# Substitutions in an antibody Fv modelled against an Enterococcus DUF2969 protein

Target, a DUF2969 domain-containing protein from Enterococcus: MSKKNKDIEVRIEEEQQKVDGQQVIITKLLIGKKEIGRIVPKDSKKFTLEMNSENTGTVKSVEEGIETIIRQWNLAE

Starting Fv, numbered sequentially along each chain: VH: EVQLVESGGGLIQPGGSLRLSCVVSGFTVSDQLMSWIRQAPGKGLEWVSVITYIGSTLYADSVKGRFTISRDSSQNTLYLQMNSLRAEDTAVYYCARLWNDDGAWGQGTLVTVSS VL: DIQMTQSPSPLSASVGDRVTITCQASQDIDDDLNWYQQKPGKAPKLLIHDASSLQAGVPSRFSGSGSGTDFTFTISSLQPEDIATYYCQQNYKLPYTFGGGTKVEIK

Computed backbone of the complex, before any changes:
């Protein structure tokens, strides 16, 4: 059985950006002043995850993306 | 197939309340930016409200403090709670997902606010 | 909120005429400007995004141009099926506001 995420204070920020000719809302995850990941809408069905400025996967919802980024962050620490 | 179906419109007296529903199929309502847009009879389109992926909300100044956008992912439904209704709120209300390639609008539900 | 001002409204023209509709934003919105067509009793339909990019399936007689604050929508040769109201909408910044609309009628 895998462990749950640690108790950490993750802040969520939203930012409008133009991505591939489409205005989207990007969801950013931060701890303190450091951005630990972001969730970028790819189309009407998919989001890409970015950590350390690299694409680290695709998810189908922002909620799934948040959980995935937090899990990956915890494992790397 | 994507469908958006608005309901809950009707005739109401000034000061009254109504809740509009938009039942969504073809996608999960919380996976999208969802908007309410209205059109008074014979008038233009007016953006009313949006709810974001994480549930943040934004409202037009004309409805702020009186209208509340919300959603229920278990029912796959977007809502607009309208309180303290005024005659100028009379309009067809549309729910919409706004994408360049794959946007979708409902057919609207009429709200009439009249004595 | 960014105000969008549209003119003329209304507009009457003959089949085959060149129709021009303008839209002015209250601030610089780059090219983040959409054009919608709405026929009576129907929801609006997106024709043009990013000021000049035609949606798939939209006839080539429709075009758009402009950037900054001044935008133009053109129907090069008006057809009977083009009777509708046309709206600009900025999507530069939430809330995405609309122009007042231009009702196009055939004489």

All structures and effects on binding are computational predictions, not measurements.

1. Light-chain Y96F removed the hydroxyl from a CDR-L3 tyrosine that hydrogen-bonded to and packed against target Q16. With this substitution, the Fv was predicted to bind worse than the starting design. The phenylalanine hardly reached Q16, and CDR-H3 lost contacts with target Q22 and S44. The hydroxyl probably helped hold the ring against the glutamine.

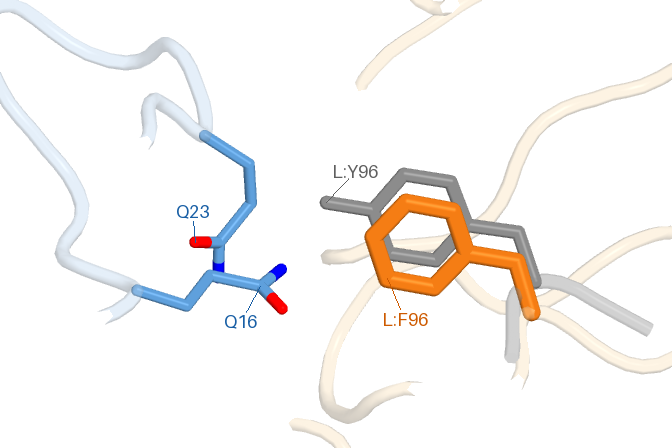
Light-chain Y96F near target Q16 and Q23, with the old side chain gray, the new one orange and target residues blue. Only one of the repeated predictions is pictured each time, with dashes for its possible hydrogen bonds; the text follows the consensus of the predictions, so the two can differ.

2. Heavy-chain S56K and light-chain N91L were made together. In CDR-H2, S56 hydrogen-bonded to target E14; in CDR-L3, N91 packed against target Q23 and made a backbone hydrogen bond to Q16. The pair left predicted binding about the same and was not kept. Both new residues only grazed those partners, but heavy-chain Y53 gained a backbone hydrogen bond to E14 and light-chain D30 a salt bridge to target K18, perhaps compensating.

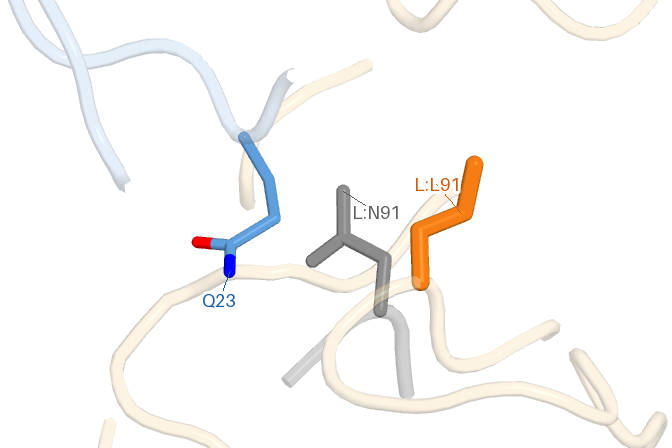
Light-chain N91L beside target Q23.

3. Heavy-chain T52H replaced a CDR-H2 threonine that both hydrogen-bonded to and packed against target E14. The variant came out far behind the starting design in predicted binding. It could not be placed on the target with confidence, so its contacts are unknown. An imidazole ring may be unable to reproduce threonine's compact fit.

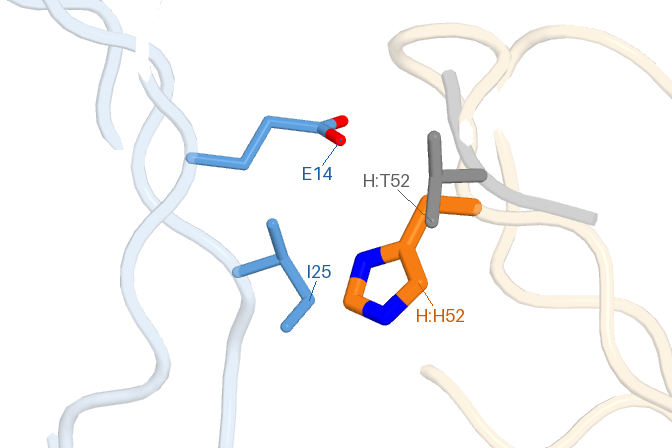
Heavy-chain T52H, laid onto the earlier design's pose, with target E14 and I25.

4. Heavy-chain N100P changed a CDR-H3 asparagine that hydrogen-bonded to the backbone of target G21, packed against Q22 and bonded to it through its own backbone. This variant's modelled binding outperformed the starting design's, making it the best design so far. The proline packed against target D43 and S44 instead, while heavy-chain W99 and D102 let go of S44. Proline restricts the backbone and may have settled the loop in a more favorable position.

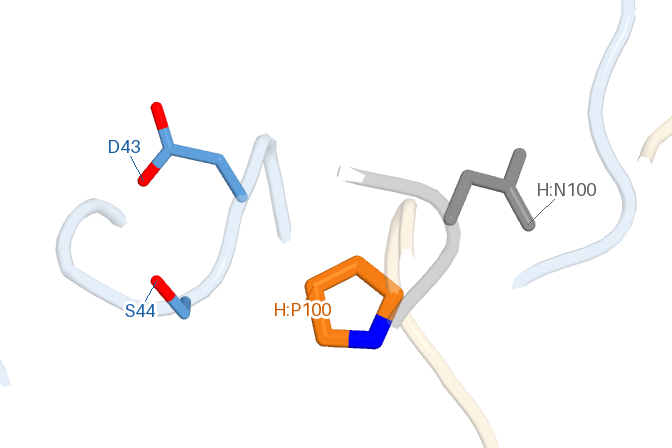
Heavy-chain N100P with target D43 and S44, the old binder laid onto the new pose.

5. Heavy-chain T52A, made with N100P carried forward, trimmed the threonine that bonded to and packed against target E14. The Fv was expected to bind far worse as a result. Alanine only brushed target E14 and I25, although heavy-chain S56 gained a backbone hydrogen bond to E14. Since both a larger and a smaller residue had fared badly, the site appeared to need threonine's particular shape and hydroxyl.

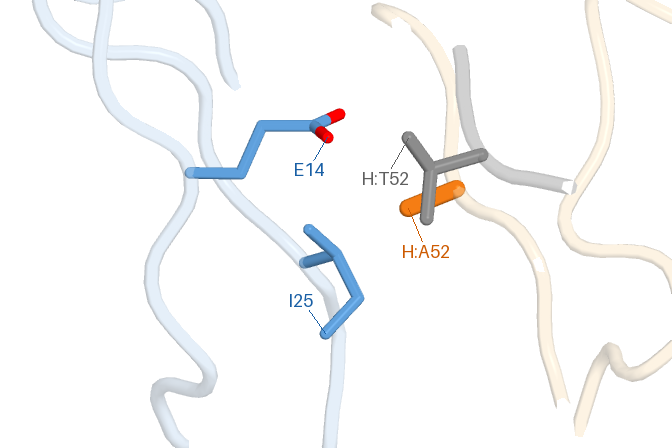
Heavy-chain T52A near target E14 and I25.

6. Light-chain D32W replaced a CDR-L1 aspartate that formed a salt bridge with target K18 and packed against Q23. It produced weaker predicted binding. Tryptophan packed against target G21 and Q22, but the salt bridge disappeared, as did the one from neighboring light-chain D31. The new packing probably could not repay the lost charge pairing.

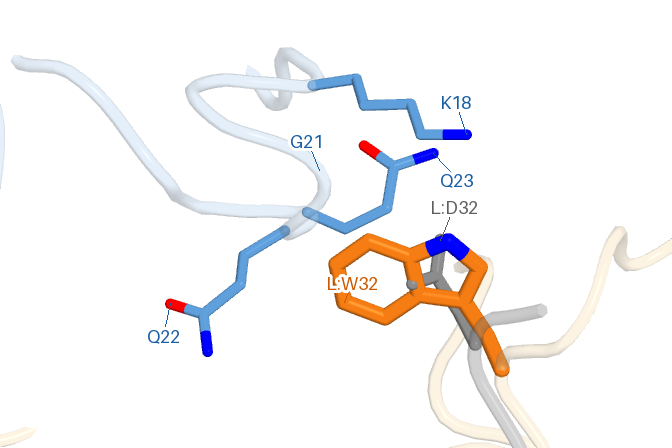
Light-chain D32W among target K18, G21, Q22 and Q23.

7. Heavy-chain D31S shortened a CDR-H1 aspartate that packed against target S61. In the model, the variant fell behind the best design so far. Serine made only marginal contact with target F47 and K60. Lost packing may have contributed, as may the removal of a negative charge near that lysine.

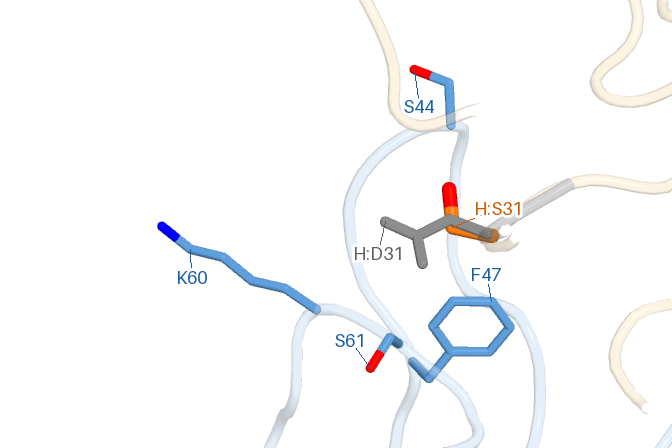
Heavy-chain D31S with target S44, F47, K60 and S61.

8. Light-chain Y92K changed a CDR-L3 tyrosine that packed against target Q23 and made a backbone hydrogen bond to Q16. Its computed binding underperformed that of the best design so far. Lysine kept the backbone bond but not the packing. The light chain gained polar contacts elsewhere, while the heavy chain lost contacts with target E14, S44 and S61, suggesting an unfavorable shift of the Fv in this background.

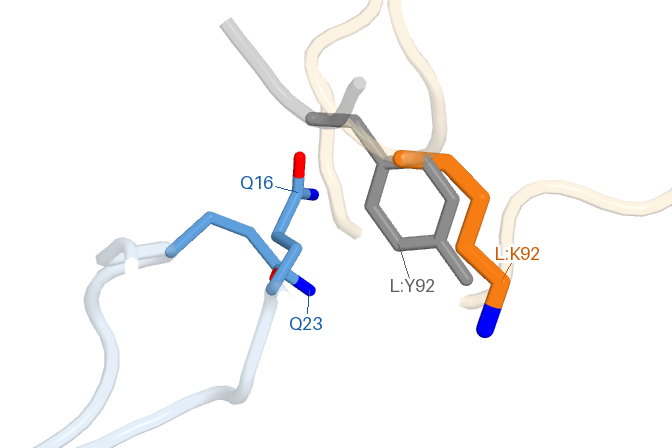
Light-chain Y92K near target Q16 and Q23.

9. Heavy-chain T52Y put a large aromatic residue in place of the threonine bonded to target E14. The Fv was predicted to bind far worse. Tyrosine packed against target E14 and I25 but made no hydrogen bond, and heavy-chain P100 lost its contact with target D43. Extra bulk apparently could not replace a well-placed hydroxyl.

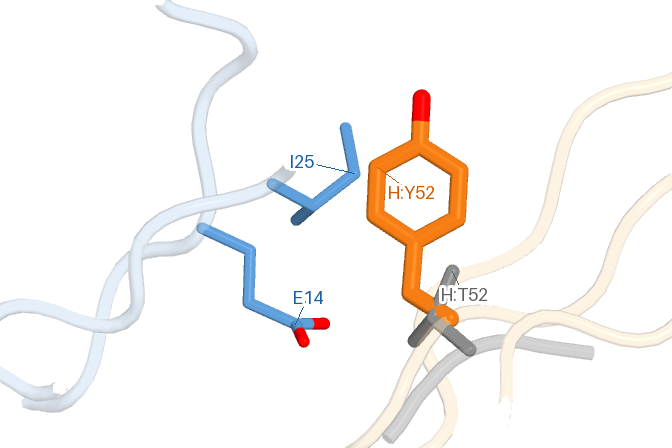
Heavy-chain T52Y with target E14 and I25.

10. Light-chain D32S/Y96R replaced the aspartate paired with target K18 and a tyrosine that, in this design, only skimmed target I25. Together they produced much weaker predicted binding. Serine lost the salt bridge, and arginine made only faint contact with target Q16, Q23 and I25. The lost charge pair echoed D32W, but the cost could not be divided between the two substitutions.

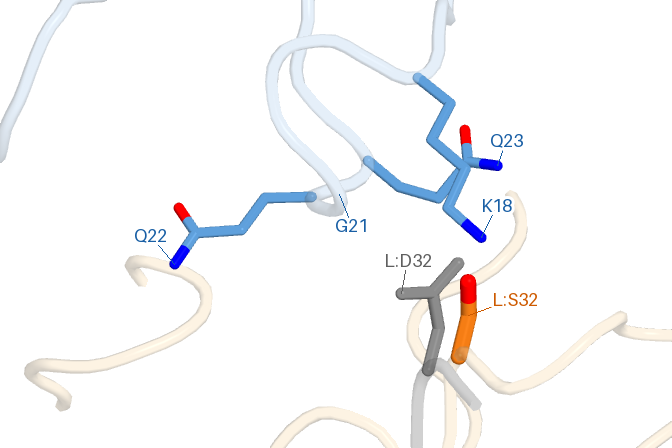
Light-chain D32S among target K18, G21, Q22 and Q23.

11. Heavy-chain D31N exchanged the aspartate lying against target S61 for its neutral amide. The variant was computed to trail the best design so far. Asparagine kept the packing and added a hydrogen bond to the backbone of target K60, although heavy-chain P100 lost target D43. Both serine and asparagine lacked aspartate's charge, which hinted at a longer-range attraction to K60, though no salt bridge was seen.

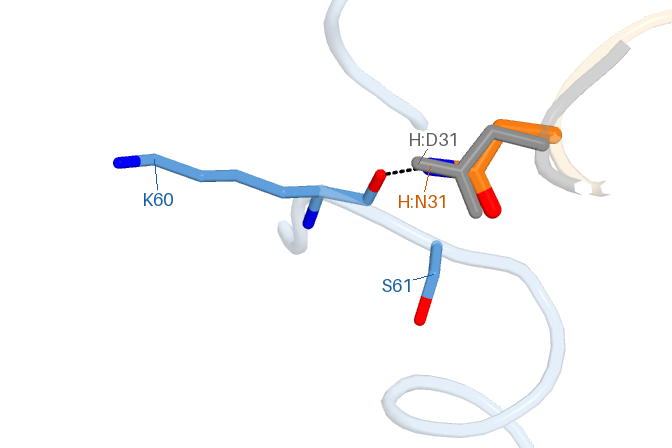
Heavy-chain D31N beside target K60 and S61.

12. Heavy-chain Y53K replaced a CDR-H2 tyrosine that packed against target I25, P41, F47 and V62 and made a backbone hydrogen bond to E14. Its predicted binding fell far short of the best design so far. No reliable bound arrangement emerged. A flexible, charged side chain probably suited this hydrophobic patch poorly.

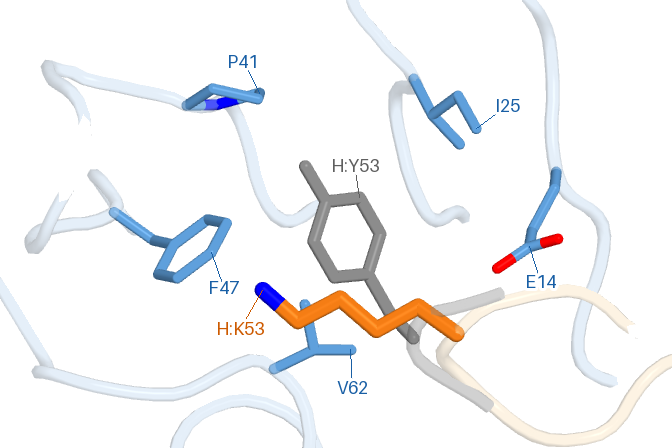
Heavy-chain Y53K with target E14, I25, P41, F47 and V62.

13. Heavy-chain Q32N/Y53F shortened a CDR-H1 glutamine and removed the hydroxyl from the tyrosine on the hydrophobic patch. Q32 had packed against target S44 and hydrogen-bonded to its backbone. With both substitutions, the Fv was expected to bind far worse. Each new residue kept its predecessor's contacts, so these did not explain the drop, and this variant alone could not show which substitution was responsible.

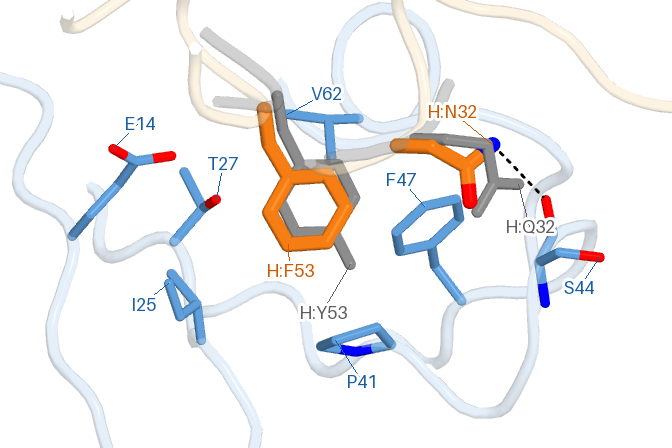
Heavy-chain Q32N/Y53F with target E14, I25, T27, P41, S44, F47 and V62.

14. Heavy-chain T52S and light-chain Y96F removed a methyl group from the threonine at target E14 and the hydroxyl from the tyrosine skimming target I25. The combination produced much weaker predicted binding, with no dependable placement on the target. Threonine's methyl may matter alongside its hydroxyl, but Y96F had already been unfavorable in the starting design, so T52S could not be singled out.

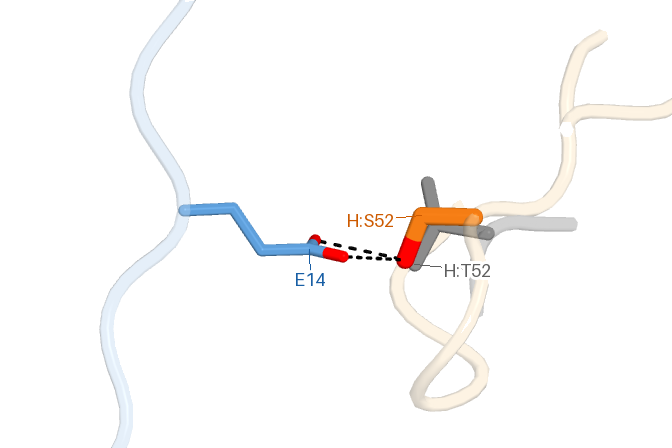
Heavy-chain T52S beside target E14.

15. Heavy-chain Q32N, on its own, shortened the glutamine that engaged target S44. It came out ahead in predicted binding and became the best design so far. Asparagine kept both the hydrogen bond and the packing. New contacts joined heavy-chain G26, D31 and R97 to target K45, F47 and S44, respectively, so the shorter side chain may have drawn the surfaces closer. This implicated Y53F in the decline of variant 13, at least alongside N32.

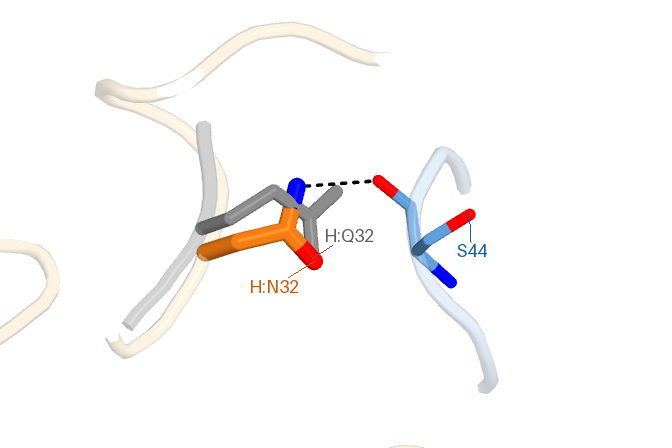
Heavy-chain Q32N beside target S44.

16. Light-chain D31S/Y92K was added to heavy-chain Q32N/N100P. In CDR-L1, D31 formed a salt bridge with target K18, while Y92 contacted target Q16 and Q23. The variant's modelled binding outperformed the best design so far, and both substitutions were kept. S31 hydrogen-bonded to K18, and K92 retained only the backbone bond to Q16. Light-chain D30 lost its salt bridge to K18 as D50 gained one, and light-chain N91 and Y96 formed hydrogen bonds to Q16. The light chain may have seated more favorably. Because Y92K had been unfavorable before Q32N and light-chain D31S was never tried alone, neither could be credited separately.

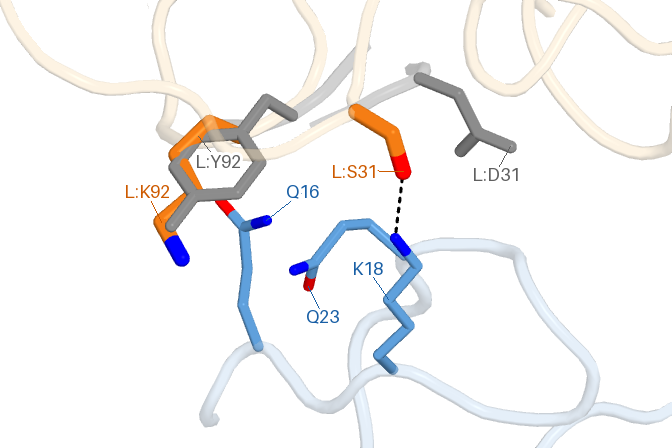
Light-chain D31S/Y92K with target Q16, K18 and Q23.

The best design overall carried heavy-chain Q32N/N100P and light-chain D31S/Y92K. Its interface was modelled with confidence, and it was predicted to bind far better than the starting Fv.

Final Fv: VH: EVQLVESGGGLIQPGGSLRLSCVVSGFTVSDNLMSWIRQAPGKGLEWVSVITYIGSTLYADSVKGRFTISRDSSQNTLYLQMNSLRAEDTAVYYCARLWPDDGAWGQGTLVTVSS VL: DIQMTQSPSPLSASVGDRVTITCQASQDIDSDLNWYQQKPGKAPKLLIHDASSLQAGVPSRFSGSGSGTDFTFTISSLQPEDIATYYCQQNKKLPYTFGGGTKVEIK

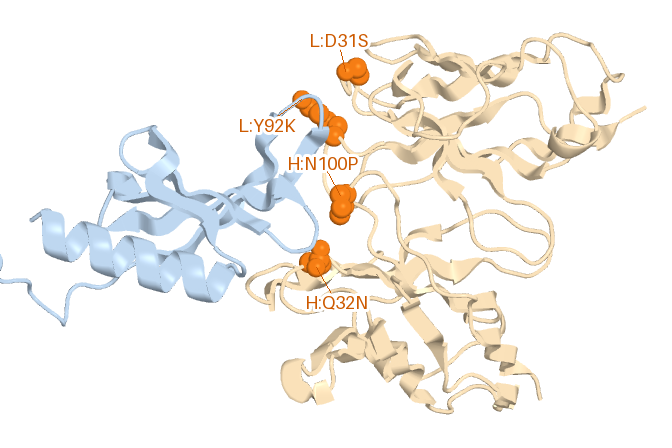
The final complex, with the target pale blue, the binder pale orange and side chains that differ from the start shown as orange spheres.

On the heavy chain, the predictions favored threonine at 52, whose compact shape and hydroxyl met target E14, and tyrosine at 53, covering target I25, P41, F47 and V62. Around target D43 and S44, they favored a short amide at heavy-chain 32 and proline at 100, beside the unvaried W99. Near target K60 and S61, they preferred aspartate at heavy-chain 31 to neutral replacements.

On the light chain, they favored an acid at 32 facing target K18, supported by D50, and tyrosine at 96 with CDR-L3 backbone hydrogen bonds to target Q16. Light-chain S31 and K92 were favored only as a pair. The changes to avoid were replacing heavy-chain T52 or Y53, even conservatively, neutralizing heavy-chain D31, and trading the salt bridge of light-chain D32 for bulk.